# Designing a nanobody against a histidine phosphotransferase

A tryptophan on a helix, close to a tyrosine and a phenylalanine, is the landmark of this largely helical site on a histidine phosphotransferase from Betaproteobacteria. The binder is a nanobody (VHH). All structures and binding outcomes here are computed, not measured.

Target sequence: MPHRSSKFKHFSPKAMLEDLMDSPEVVQNVLTYFISWQDDVAKELLSAADPADTLRLQRIAHSLRGTLAQLHADTGAQLASALELTCKQAATVPPSLPNDLHAELVAVANEANLYLQASKH

Starting nanobody: QVQLQESGGGLVQPGGSLRLSCAASGSIKGMFEMGWYRQAPGKQREQVATINNDGKTTYADSVKGRFTISRDNAKNTVYLQMNSLKPEDTAVYYCNALAEYDKWSFAFSWGQGTQVTVSS

Modelled complex:
């Protein structure tokens, strides 16, 4: 029994399975790529946040929102959307916004690892 | 976003061959992984073959030695050469791709599928 979807708070493997035609191998491949890819993106996010590079933050946030939506990582997608909007409309970007998004990316990656480990058993 | 278009399916006699192609389009920086899956009537979709950006391949046991996956990175295209076809290979064949738009985003996509029918 590979999963208990109620254990995952930061993304939804159940919703990914439904979107990916109930193909567990495809979900596993996407999560494997996400984990490797996410580490570099998280570093880029922090680099763009201090000193704040608003255009770069906007581009990162826009792209992350779409990617996190594919994982059904709703909290992360909402944080990315808020960051993108703030970059478009505000004179300054509060440091908490990219920092919260960074922490959420790490949390999603940690849960993706747990899911992959559970799928092997 | 990445759009995938399969081609090369059809009706073939047992022991025959087909070559499937899947072309990816859109703003693509790179194709991390591409693959072929198939779905027979009343069955779950199953992995047939995959190829990653290093050229490492995997194959289902049922197709090893008969099918060969390859890719042409200049055309963003993946191929499946299917030899020694059997009636059990009858299915809709789907390609998929995990593609990078830019350094901050990727997309996973399915094609629409192409029918392969192996029948005498």

Numbering runs sequentially along each chain, without an antibody scheme. Initially, the nanobody's CDR3 loop makes most of the contacts, CDR1 meets target Asn29 and Tyr33, and the framework rests against target Met21 and Val26. Each variant carries substitutions in the nanobody and is compared with its parent, the best design so far.

1. Can you tell whether Glu33Tyr/Trp104Leu/Ala107Asn improves or worsens predicted binding? Neither; it looks neutral. Like the glutamate, the new tyrosine hydrogen-bonds to target Asn29. Leu104 keeps the tryptophan's contact with target Ile60, loses Val41 and Arg59, and adds a backbone hydrogen bond to Ser63. Asn107 bonds to target Gln70, which alanine only grazed. The new bonds may offset the lost packing, and the parent stays.

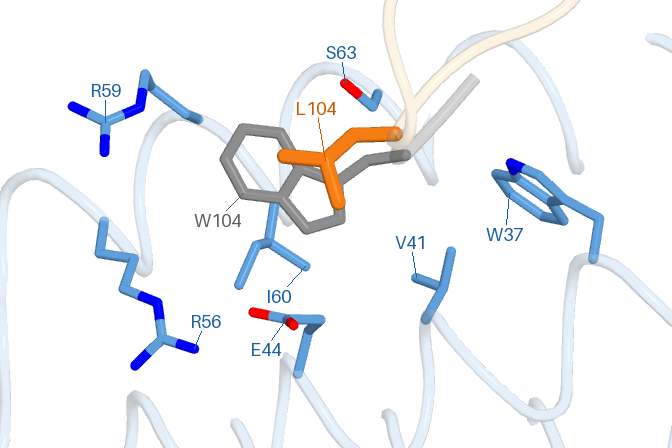
Trp104Leu, with the old side chain gray, the new one orange, and target residues including Val41, Arg59, Ile60 and Ser63 blue. These views use one predicted model apiece and draw its polar contacts as dashes; a bond that most other predictions lack is treated as absent in the text.

2. Is predicted binding better after Phe32Leu, or not? Better, yes. Either side chain at this CDR1 position lies against target Tyr33, so the contact changes are in CDR3. Binder Trp104 trades target Arg59 for Trp37 and Glu44, while Lys103 moves its backbone hydrogen bond from target Trp37 to Ser63 and loses its salt bridge to Glu44. The smaller leucine may let CDR3 settle more comfortably. It is carried forward.

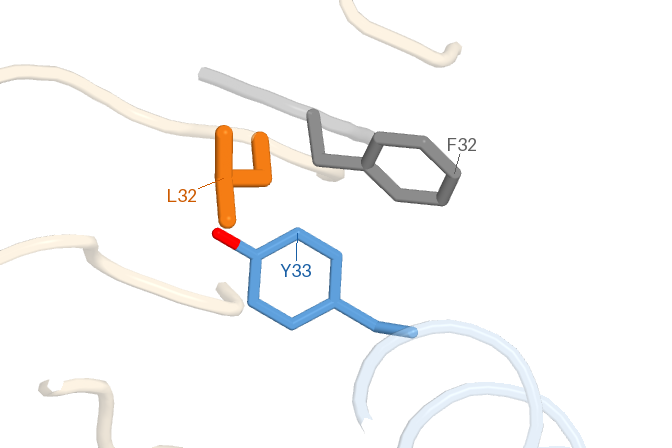
Phe32Leu beside target Tyr33.

3. Relative to the parent, would Asp102Leu/Ser105Leu/Ala107Arg be expected to raise or lower binding? Raise it, most likely. In CDR3, Leu105 covers target Gly66 as well as the Ser63 that serine reached. Leu102 brushes target His62 and Ser63, where aspartate had no lasting contact, and Arg107, like alanine, only grazes target Gln70. Glycine leaves room on a helix that leucine could fill, though no substitution can be credited alone. All three are kept.

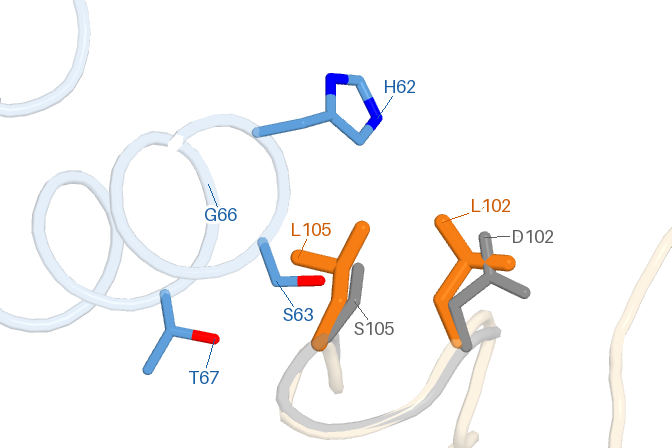
Ser105Leu and Asp102Leu near target His62, Ser63, Gly66 and Thr67.

4. Does Trp104Tyr improve or worsen predicted binding? Neither; it appears neutral. This CDR3 tyrosine retains the packing against target Trp37, Val41 and Glu44 and the backbone hydrogen bond to Thr67. It loses target Ile60 but hydrogen-bonds to Glu44, with which binder Lys103 regains its salt bridge. Polar gains seem to balance the smaller ring, and the parent keeps its tryptophan.

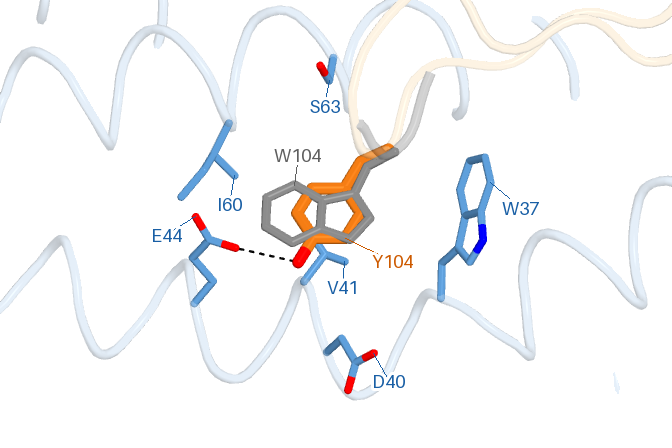
Trp104Tyr among target Trp37, Val41, Glu44 and Ile60.

5. Is modelled binding better after Glu33Met, or not? Not better; about the same. The CDR1 glutamate's hydrogen bonds to target Asn29 and Tyr33 give way to methionine resting on Asn29, and binder Phe106 shifts its backbone hydrogen bond from target Gln70 to Thr67. The glutamate's bonds therefore appear replaceable, but the parent is retained.

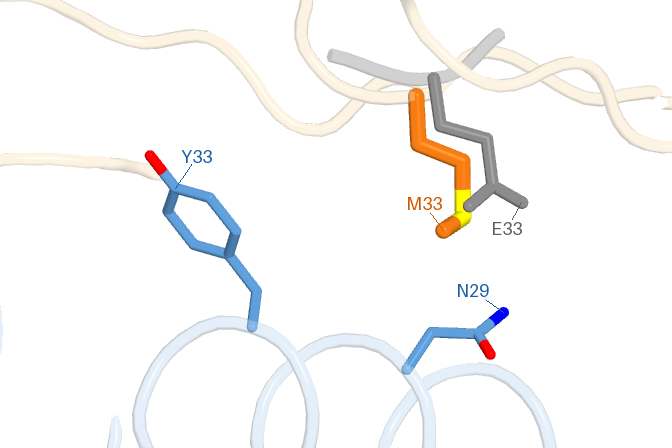
Glu33Met beside target Asn29 and Tyr33.

6. Would Glu33Ala/Asn52Met/Phe106Trp be expected to raise or lower binding relative to the parent? Lower it, most likely, and by a lot. In CDR3, Trp106 still meets target Phe34, Trp37 and Thr67, but loses Val30, Tyr33 and the backbone hydrogen bond to Gln70. Ala33 gives up the glutamate's hydrogen bonds, and Met52 in CDR2 loses a faint touch on target Tyr33. Tryptophan may be too bulky here, although its effect is not isolated. None is kept.

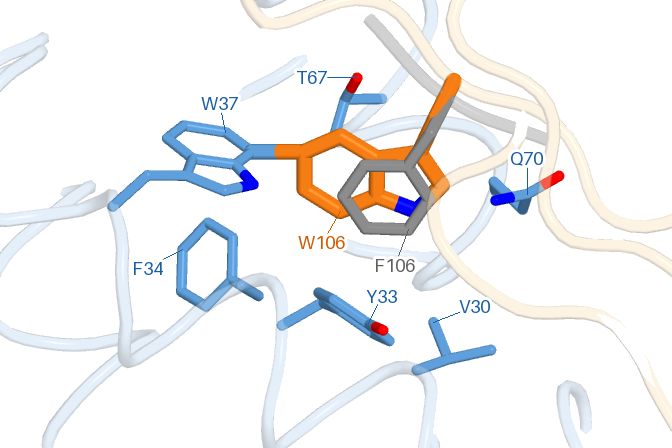
Phe106Trp among target Val30, Tyr33, Phe34, Trp37, Thr67 and Gln70.

7. Can you tell whether Asn96Ile/Leu105Arg/Phe108Tyr improves or worsens computed binding? It worsens it. Among these CDR3 residues, Arg105 leaves target Gly66 and hydrogen-bonds to His62, but comes near Arg65, where like charges may repel. Tyr108 keeps the packing on target Leu20, Val26 and Val30, yet loses the backbone bond to Gln70 and brings a hydroxyl to a nonpolar patch. Position 96 skims target Val26 either way. The cause may be shared, and the parent stands.

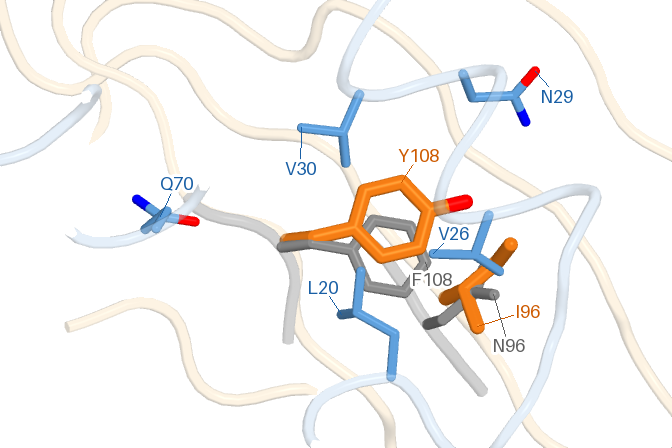
Phe108Tyr and Asn96Ile near target Leu20, Val26, Val30 and Gln70.

8. Is predicted binding better after Phe108Val, or not? Yes, it is better. Valine holds on to target Leu20 and Val26 while giving up Val30 and the backbone hydrogen bond to Gln70. Its CDR3 neighbour Arg107 now lies against that glutamine. A compact hydrophobic side chain may seat the loop more easily, though the contacts alone do not explain the gain. Val108 joins the parent.

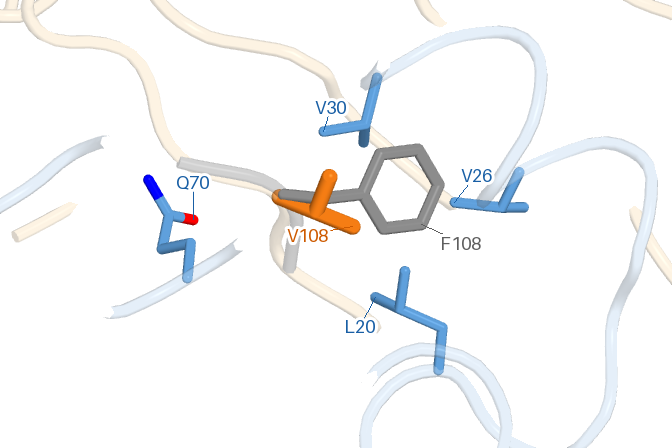
Phe108Val with target Leu20, Val26, Val30 and Gln70.

9. Relative to the parent, should Leu32Phe/Glu33Lys/Phe106Ile raise or lower predicted binding? Lower it sharply, most likely. The nanobody docks differently: Ile106 leaves target Tyr33, Phe34, Trp37 and Thr67 to sit on Leu20, Val26 and Val30. Phe32 also leaves target Tyr33, while Lys33 bonds to target Ser23 and pairs with Glu25, where glutamate only skimmed Asn29. These new contacts apparently cannot replace those on the aromatic cluster, and the variant is dropped.

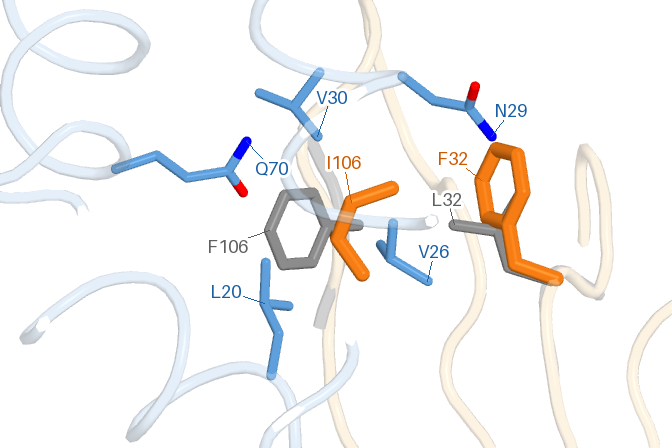
Phe106Ile and Leu32Phe near target Leu20, Val26, Asn29 and Val30, with the old binder laid onto the new pose.

10. Does Lys56Ile/Trp104Tyr/Phe106Leu improve or worsen modelled binding? It improves it. Leu106 stays on target Tyr33 and Trp37, releases Val30 and Phe34, and moves its backbone bond from Gln70 to Thr67, while binder Leu98 picks up target Asn29 and Val30. Tyr104 loses target Ile60 but hydrogen-bonds to Glu44, which again pairs with binder Lys103. Position 56 in CDR2 has no stable contact either way. Since Trp104Tyr alone looked neutral earlier, the gain probably involves the other substitutions. All three go forward.

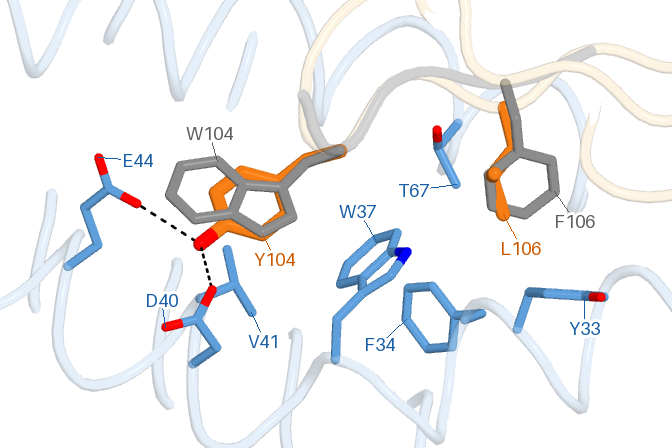
Trp104Tyr and Phe106Leu among target Tyr33, Trp37, Val41, Glu44 and Thr67.

11. Is computed binding better after Asn53Arg, or not? Not better; essentially unchanged. Neither asparagine nor arginine at this CDR2 position makes a lasting contact with the target, so the added length and charge presumably have nothing to act on. The parent remains.

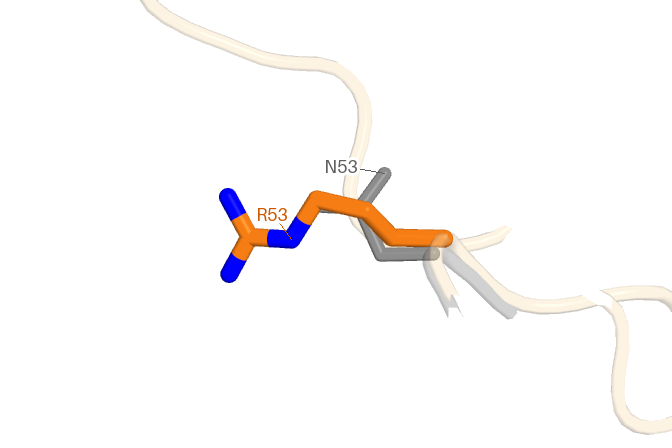
Asn53Arg, with no target residue close enough to be drawn.

12. Would Met31Ile/Leu98Ile/Glu100Asn be expected to raise or lower binding? Lower it, most likely. In CDR3, Ile98 keeps target Asn29 and Tyr33 but loses Val30, and Asn100 gains only a glancing touch on target Trp37. Position 31 in CDR1 stays out of contact. Isoleucine branches nearer the backbone and may fit less well at 98. New contacts from binder Glu33 to target Tyr33 and binder Gln44 to target Pro24 do not rescue the variant, which is set aside.

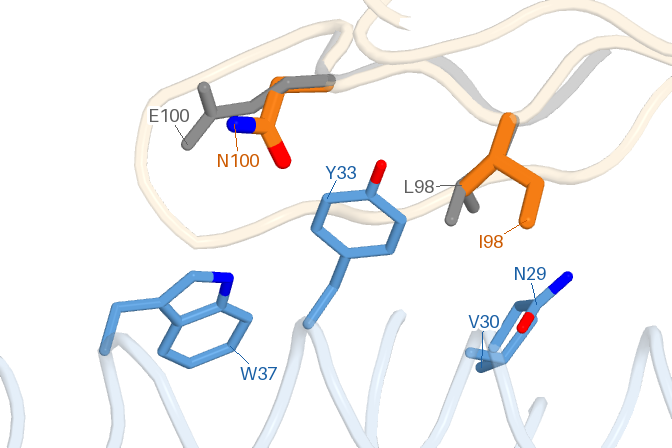
Leu98Ile and Glu100Asn near target Asn29, Val30, Tyr33 and Trp37.

13. Can you tell whether Leu105Glu improves or worsens predicted binding? It worsens it. Glutamate still touches target Ser63 but no longer covers Gly66. This lone substitution suggests that the spot suits a nonpolar side chain, since a carboxylate is costly to draw out of water and finds no bonding partner here. Leu105 stays.

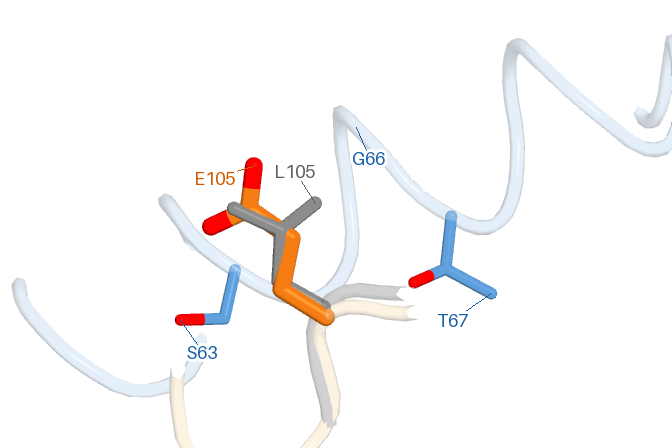
Leu105Glu beside target Ser63, Gly66 and Thr67.

14. Is modelled binding better after Leu32Phe/Lys103Arg/Leu105Gln, or not? No, it is far worse. Arg103 exchanges the salt bridge with target Glu44 for a hydrogen bond to His62, and Gln105 loses target Gly66. Between them, binder Tyr104 loses its packing on target Trp37 and its bonds to Glu44 and Thr67. Phe32 still meets target Tyr33. Disturbing this CDR3 stretch plausibly outweighs gains elsewhere, such as binder Glu100 bonding to target Trp37. The parent is kept.

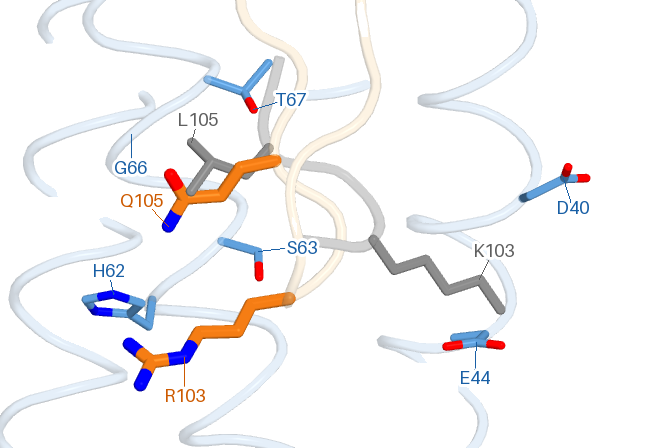
Leu105Gln and Lys103Arg near target Glu44, His62, Ser63 and Gly66.

15. Relative to the parent, would Leu32Phe/Leu102Tyr/Tyr104His be expected to raise or lower binding? Lower it greatly, most likely. His104 keeps target Trp37 and Val41 but loses the hydrogen bond to Glu44, perhaps because it is shorter, and binder Lys103 loses its salt bridge too. Tyr102 leans more fully on target His62 and Phe32 stays on target Tyr33, but binder Leu98 and Leu106 lose target Tyr33 and Trp37, respectively. No single substitution can be blamed, and none is adopted.

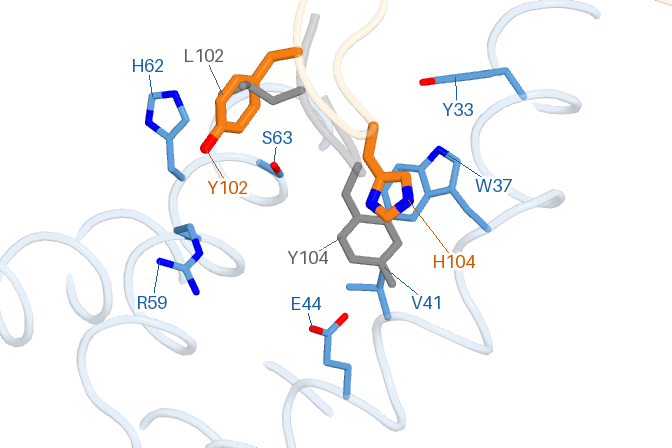
Tyr104His and Leu102Tyr among target Trp37, Val41, Glu44 and His62.

The best design overall is variant 10, predicted to bind far better than the starting nanobody, with a confidently modelled interface. It carries Phe32Leu/Lys56Ile/Asp102Leu/Trp104Tyr/Ser105Leu/Phe106Leu/Ala107Arg/Phe108Val.

Final sequence: QVQLQESGGGLVQPGGSLRLSCAASGSIKGMLEMGWYRQAPGKQREQVATINNDGITTYADSVKGRFTISRDNAKNTVYLQMNSLKPEDTAVYYCNALAEYLKYLLRVSWGQGTQVTVSS

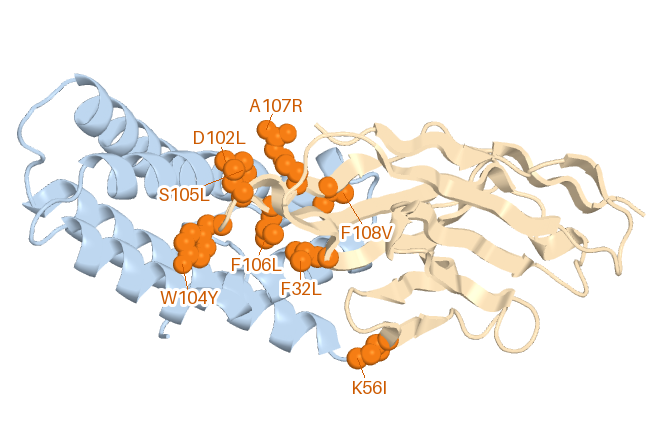
The whole final complex, with the target pale blue, the binder pale orange, and side chains that differ from the start as orange spheres.

For this target, the predictions favor an interface carried by CDR3 and rich in moderately sized hydrophobic side chains. Binder leucines at 32, 98 and 106 gather around target Tyr33, with Leu106 also reaching target Trp37. Leucine suits position 105, over target Ser63 and Gly66, and valine suits 108, against target Leu20 and Val26. Position 104 accepts tyrosine or tryptophan beside target Trp37 and Val41, and tyrosine joins binder Lys103 in engaging target Glu44. Framework Tyr37, Arg45 and Trp110 cover the patch around target Met21 and Val26.

The predictions disfavor phenylalanine at binder positions 32 and 108 and glutamate at 105, each compared singly. With less certainty, because they come only in combinations, they also argue against arginine or glutamine at 105, tryptophan or isoleucine at 106, isoleucine at 98, and substitutions at 103 or 104 that let go of target Glu44.